Client: What is the target, and where does the binder sit?

Consultant: It is the inhibitor of trypsin and Hageman factor, a small protease inhibitor from flowering plants. The site is mostly loops and a short helical stretch, with hydrophobic side chains flanked by acidic ones. Structures and binding effects here are all computed, with no experimental measurements.

Client: The target sequence is: MASECEGKSSWPELVGVQGEVAAETIKRENPHITTVDIVLEGTSVTKDFYCTRVRVWVDENGIVISVPTIG

The starting nanobody, numbered sequentially, is: QVQLQESGGGLVQPGGSLRLSCAASGRTSNIYLVSWFRQAPGKEREFVAVAYWREDKTFYADSVQGRFTVSRDDAKNTVYLQMNSLKPEDTAVYYCAILVRIRRRRHRLYWGQGTQVTVSS

Folding the sequences together gives this model.
């Protein structure tokens, strides 16, 4: 049985954490993640999917306000 | 908008227990998840626990796993953190935070004022 993406795939514990700290944690906890994009809520992004990327959605103060998830 | 009020903190001996409460008022119809954080003097705020509002999913920091339990009372819009087997390392101001979904891709994070927990002989 094969997983679509390897390793930890979501980080609900990072909601409320500073975006840069969240990015460091994500890369440490899943070494397959090569790209962590810190994105301001409301920004238009592509609708593609990558197993090596996590988008970290933040508010205007840089605080994570969505559960970071592989995609 | 949502307002959060933590309570239940205090001074307790090592090995003791406390239950923290976080009462939410205001526009609480779309709570997505609730988190507990803590901050000790001179340290950064750290994650303690998170629970999804509509699901039986909770996650705990390794340092509190097996000792702390999140529960909620939906009728009162109140979240609890039961803290057992307390250690001096658990001394901190504890904050609750609630993530509310405003619409499809819009969220708002609300924080309580904090409640002090002191574990000391």
């Amino acid at each position: 049985m094969a997983s679509e993406c390897e390793g930890k795939s979501s980080w609900p514990e990072l909601v409320g954490v500073q975006g840069e700290v969240a990015a460091e944690t994500i890369k440490r906890e899943n070494p397959h993640i090569t790209t962590v994009d810190i994105v301001l809520e409301g920004t238009s992004v592509t609708k593609d999917f990558y197993c090596t990327r996590v988008r970290v959605w933040v508010d205007e103060n840089g605080i994570v306000i969505s559960v970071p998830t592989i995609g | 908008q949502v307002q959060l009020q933590e309570s239940g903190g205090g001074l307790v001996q090592p090995g003791g227990s406390l239950r923290l409460s976080c009462a939410a008022s205001g526009r609480t119809s779309n709570i997505y998840l609730v988190s507990w954080f803590r901050q000790a003097p001179g340290k950064e705020r750290e994650f303690v626990a998170v629970a999804y509002w509509r699901e039986d999913k909770t996650f705990y920091a390794d340092s509190v796993q097996g000792r702390f339990t999140v529960s909620r009372d939906d009728a009162k819009n109140t979240v609890y953190l039961q803290m057992n087997s307390l250690k001096p390392e658990d001394t901190a101001v504890y904050y609750c935070a609630i993530l509310v979904r405003i619409r499809r891709r819009r969220h708002r994070l609300y924080w309580g004022q904090g409640t002090q927990v002191t574990v000391s002989s």

What holds them together?

Consultant: The binder's Val50, Tyr52 and Phe59, in CDR2, lie against target Pro12. Leu33 in CDR1 and Leu99 in CDR3 cover target Val15. Also in CDR3, Leu99 and Leu109 touch target Ile65, while Arg106 and His107 reach target Glu41. Framework residues meet target Glu13, Gly16 and Val17.

Client: What do the binder mutations His107→Pro and Leu109→Met do?

Consultant: They are predicted to impair binding severely. His107's backbone hydrogen-bonds to target Glu41 and Leu109 touches Ile65, but the variant has no reliable pose. Proline lacks a backbone NH, which may matter.

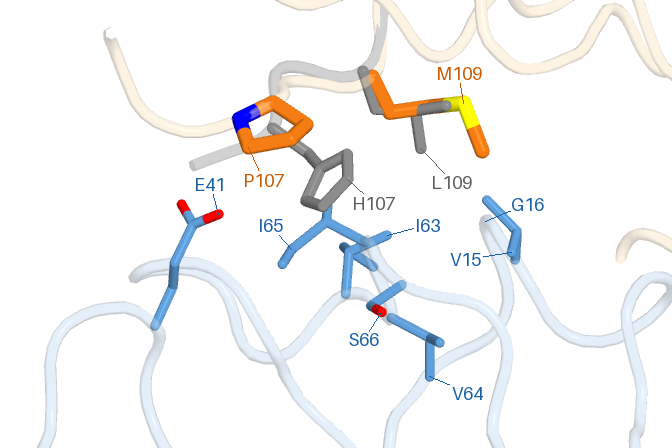
His107→Pro and Leu109→Met are overlaid on the earlier pose near target Glu41 and Ile65, with old side chains gray, new ones orange and target residues blue. Dashes in these pictures mark polar contacts in a single prediction; a bond that most other predictions lack is treated as absent in the text.

Client: And Tyr52→Arg with Leu99→Phe?

Consultant: That is a much poorer predicted binder. The original residues touch target Pro12, Val15 and Ile65. Phenylalanine might crowd the latter two, but without a credible pose that is conjecture.

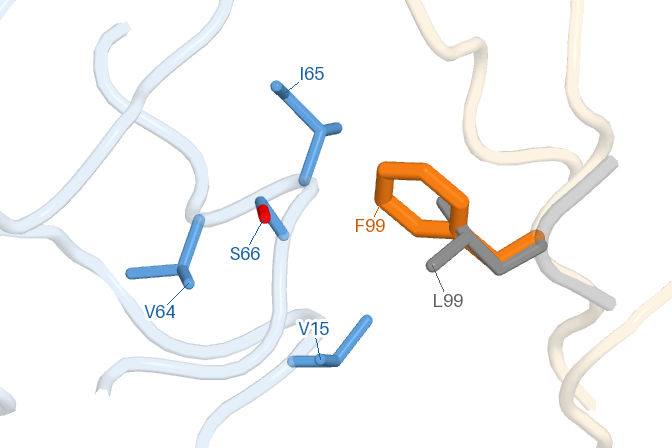
Leu99→Phe is overlaid on the earlier pose beside target Val15 and Ile65.

Client: What about Ser35→Asn in CDR1, with Val50→Asn?

Consultant: The pair is predicted to impair binding greatly, and placement becomes uncertain. Ser35 grazes target Val15 and Val50 rests on Pro12, so polar amides may suit this nonpolar patch badly.

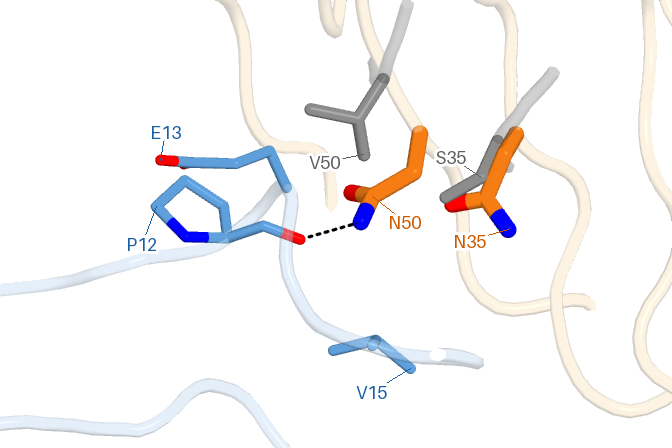
Ser35→Asn and Val50→Asn are shown with target Pro12, Glu13 and Val15.

Client: Val50→Trp with His107→Tyr?

Consultant: This is a far poorer predicted binder, with no dependable pose. Larger rings replace the residues meeting target Pro12 and Glu41, and either could be too bulky.

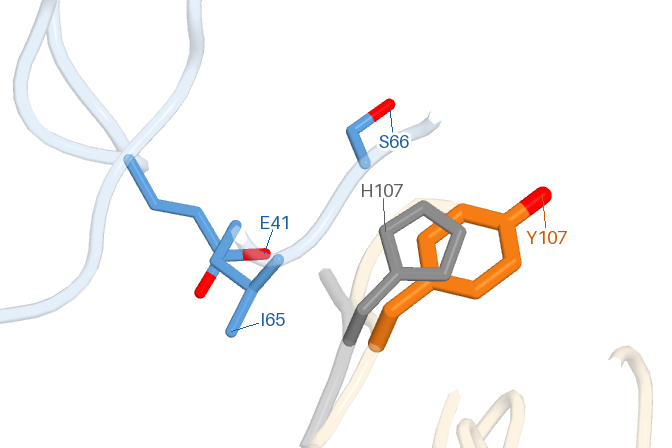
His107→Tyr is overlaid on the earlier pose near target Glu41 and Ile65.

Client: Suppose Val50→Trp comes with His107→Lys instead?

Consultant: That too is predicted to impair binding heavily. Lysine could complement target Glu41, yet no convincing pose emerges. The shared tryptophan is a suspect, though it is never tested alone.

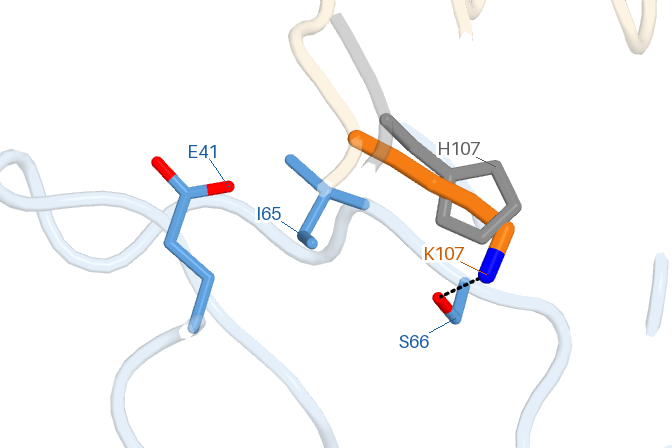
His107→Lys is shown with target Glu41, Ile65 and Ser66.

Client: How do Tyr52→Trp and Leu109→Tyr fare?

Consultant: They make a much poorer predicted binder. Both enlarge side chains already against the target, at Pro12 and Ile65. Crowding is plausible, but the pose is too uncertain to tell.

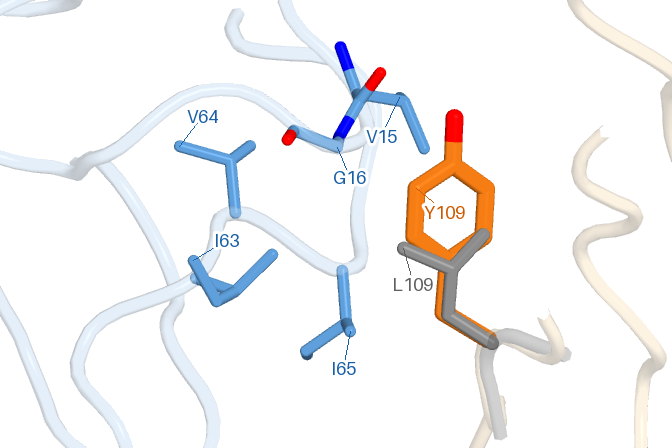
Leu109→Tyr is overlaid on the earlier pose near target Val15, Ile63 and Ile65.

Client: What about Thr28→Ile in CDR1, with Leu99→Gly?

Consultant: This variant is predicted to improve binding and becomes the running best. Position 28 has no stable contact before or after, and glycine gives up leucine's contacts with target Val15 and Ile65. The binder shifts: Tyr32 and Tyr52 hydrogen-bond to the backbones of target Ile65 and Val67, respectively. Phe47 gains target Pro12 as Tyr52 leaves it, and Arg106 leaves Glu41. Removing leucine may allow this reseating, though neither mutation is isolated.

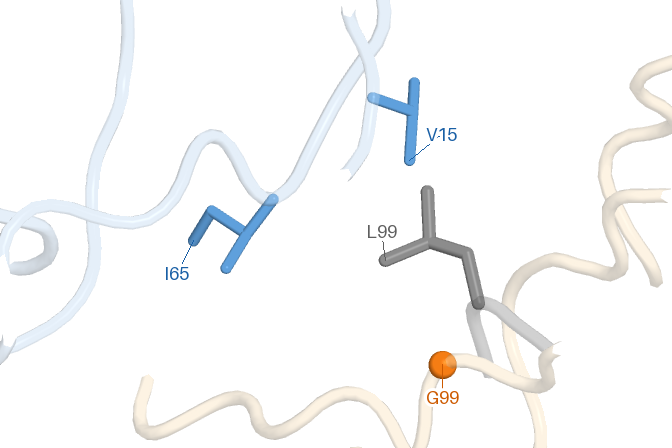
Leu99→Gly is shown beside target Val15 and Ile65.

Client: On that design, Leu33→Asp and Leu109→Phe?

Consultant: They are predicted to impair binding sharply, leaving no trustworthy pose. Both leucines touch target Val15 in the running best, and burying a charge there would probably be costly.

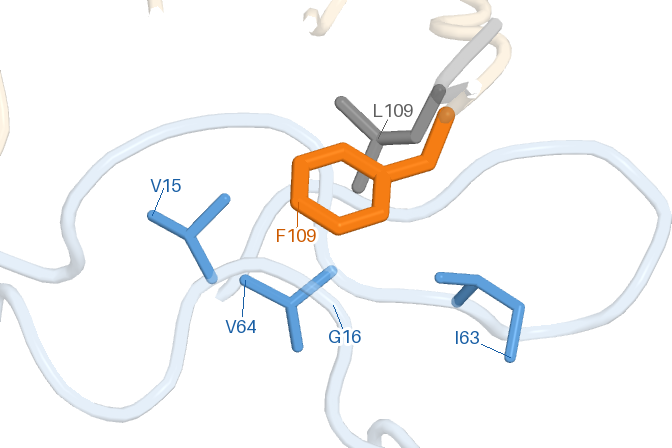
Leu109→Phe is overlaid on the earlier pose near target Val15, Gly16 and Ile63.

Client: Tyr52→Asp with His107→Arg?

Consultant: That is a far better predicted binder, and the new running best. Arg107 keeps the backbone hydrogen bond to target Glu41 and the Ile65 contact, and forms a salt bridge with Glu41 where histidine offered a hydrogen bond. Asp52 loses tyrosine's bond to target Val67 and only brushes the surface. Phe59 gains target Ser10 and Leu109 regains Ile65, while Arg105 leaves Gly42. Charge pairing is an attractive explanation, but aspartate may contribute too.

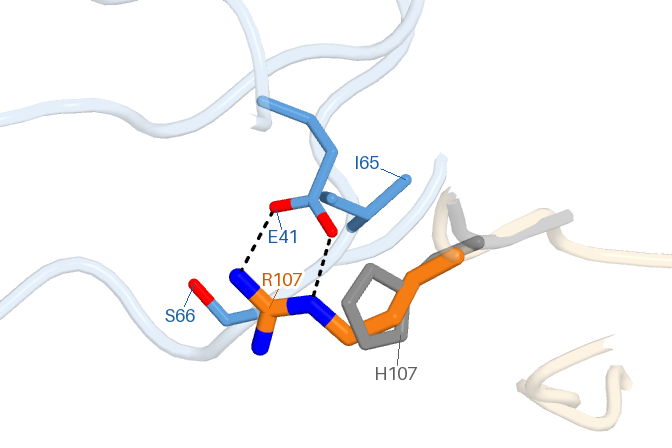
His107→Arg is shown with target Glu41, Ile65 and Ser66.

Client: Then Asp52→Trp and Arg107→Tyr?

Consultant: These are predicted to impair binding greatly, with no reliable placement. Tyrosine cannot form the salt bridge to target Glu41, and tryptophan adds bulk near Ser66 and Val67.

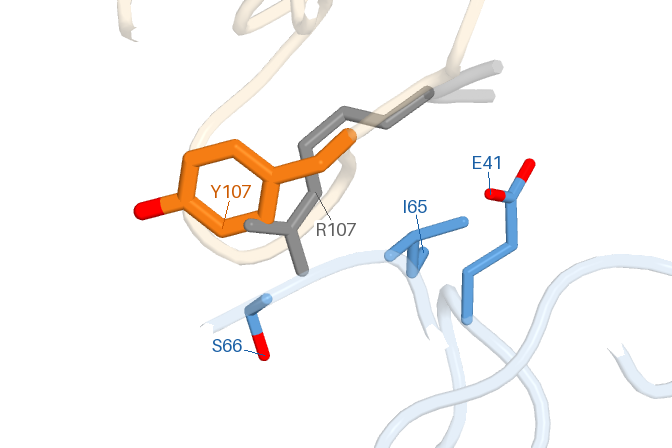
Arg107→Tyr is shown with target Glu41, Ile65 and Ser66.

Client: Arg107→Lys with Leu109→Phe?

Consultant: The result is a much poorer predicted binder. Lysine keeps the salt bridge to target Glu41 but loses the backbone bond and the Ile65 contact, suggesting that arginine supplies more than charge. Phe59 also leaves target Ser10. Phe109 adds target Gly16 and Ile63 to leucine's contacts, so touching more residues is not enough.

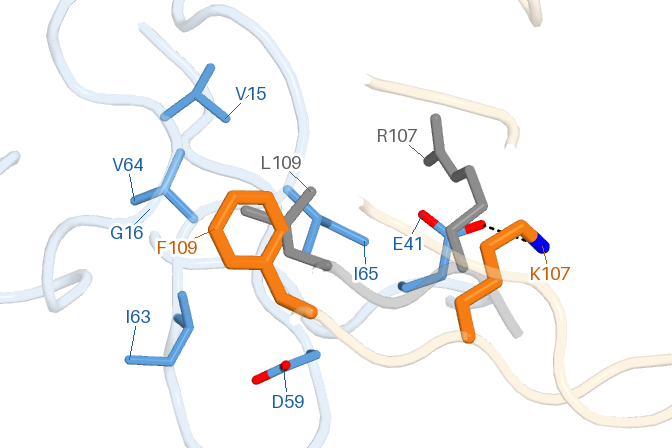
Arg107→Lys and Leu109→Phe are shown with target Val15, Glu41, Ile63 and Ile65.

Client: What about Lys57→Arg in CDR2, with Leu109→Met?

Consultant: They are predicted to improve binding, giving a new running best. Lys57 only skims target Thr69, whereas arginine hydrogen-bonds to it and lies against Val67. Met109 keeps target Ile65, trades Val15 for Ile63 and makes a backbone hydrogen bond to Asp59. Ser35 and Val50 settle onto target Val15 and Arg108 meets Glu60, though Phe59 loses Ser10. Methionine's flexibility may help, and its earlier poor showing could reflect the accompanying proline or the different background.

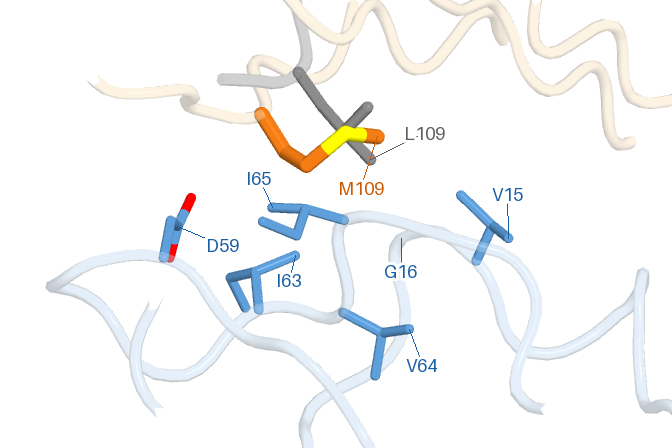
Leu109→Met is shown with target Val15, Asp59, Ile63 and Ile65.

Client: Asp52→Tyr with Phe59→Met?

Consultant: This gives a far poorer predicted binder. Tyrosine recovers its bond to the backbone of target Val67, but Met59 keeps only Pro12, losing Val67. Although Met109 gains target Val15, Ser35 and Val50 lose it, and Arg57 loses its Thr69 bond. The restored bond apparently cannot offset these losses.

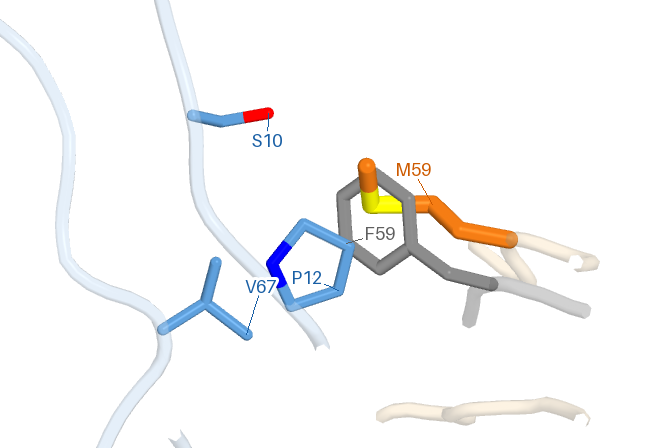
Phe59→Met is shown with target Ser10, Pro12 and Val67.

Client: And Asp52→Tyr with Met109→Val?

Consultant: That combination is predicted to impair binding severely, and the pose is unresolved. Valine may be too short to span target Ile63 and Ile65, or tyrosine may fit poorly near Ser66.

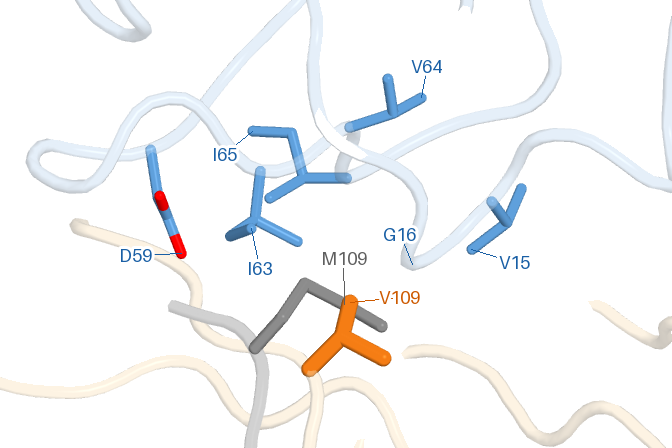
Met109→Val is shown with target Asp59, Ile63 and Ile65.

Client: Phe59→Leu with Met109→Tyr?

Consultant: Together they make a much poorer predicted binder, without a credible pose. Leucine offers less surface to target Pro12 and Val67, while tyrosine puts a rigid ring beside Ile63 and Ile65. Either could be responsible.

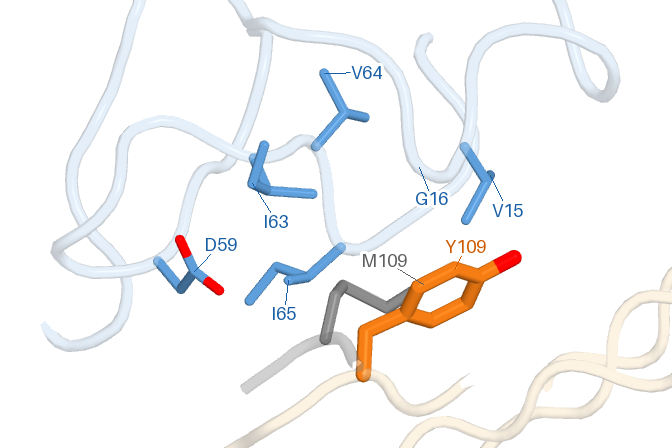
Met109→Tyr is shown with target Asp59, Ile63 and Ile65.

Client: What do Tyr32→Trp and Asp52→Asn do?

Consultant: They are predicted to impair binding substantially. Tryptophan touches target Ile65 but loses tyrosine's hydrogen bond to its backbone, and Asn52 has no lasting contact. Leu33 gains target Ile65 and Ser35 bonds to Val15's backbone, but Arg57 loses its Thr69 bond and Arg107 leaves Ile65. Tyrosine's hydroxyl may help position the binder.

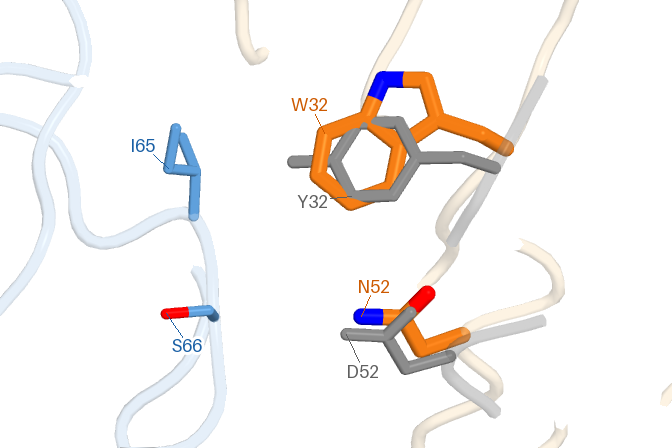
Tyr32→Trp and Asp52→Asn are shown with target Ile65 and Ser66.

Client: Which design is best overall?

Consultant: The one carrying Thr28→Ile, Tyr52→Asp, Lys57→Arg, Leu99→Gly, His107→Arg and Leu109→Met. It is a far better predicted binder than the start, with a confidently modelled interface.

Its sequence is: QVQLQESGGGLVQPGGSLRLSCAASGRISNIYLVSWFRQAPGKEREFVAVADWREDRTFYADSVQGRFTVSRDDAKNTVYLQMNSLKPEDTAVYYCAIGVRIRRRRRRMYWGQGTQVTVSS

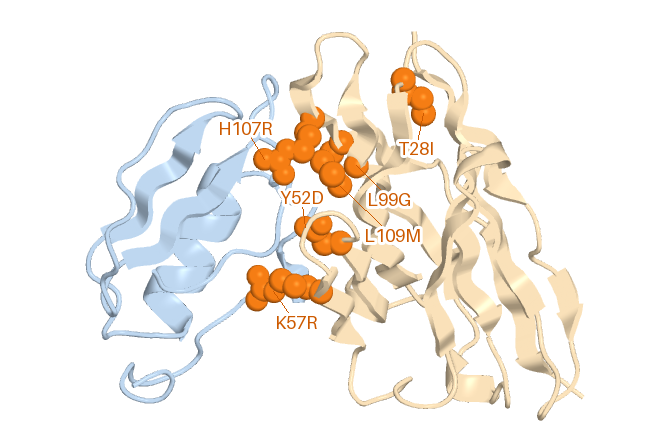
The whole final complex shows the target in pale blue, the binder in pale orange and the mutated side chains as orange spheres.

Client: So what does this target want from a binder?

Consultant: The predictions favor nonpolar cover for target Pro12 and Val15, from binder Leu33, Phe47, Val50 and Phe59, with small Ser35 alongside. They favor flexible Met109 against target Ile63 and Ile65, and arginines at 107, 108 and 57 to meet target Glu41, Glu60 and Thr69. Binder Tyr32 and Trp111 hydrogen-bond to the target backbone at Ile65 and Gly16. Gly99 and Asp52 accompany gains despite little contact, so not every position needs filling.

They disfavor new polar groups at binder positions 33 and 50, tryptophan at 32, 50 or 52, aromatic rings at 109, and replacing Phe59 or Arg107. Since every variant changes two residues, these are lessons from combinations, and any single mutation's role remains an inference.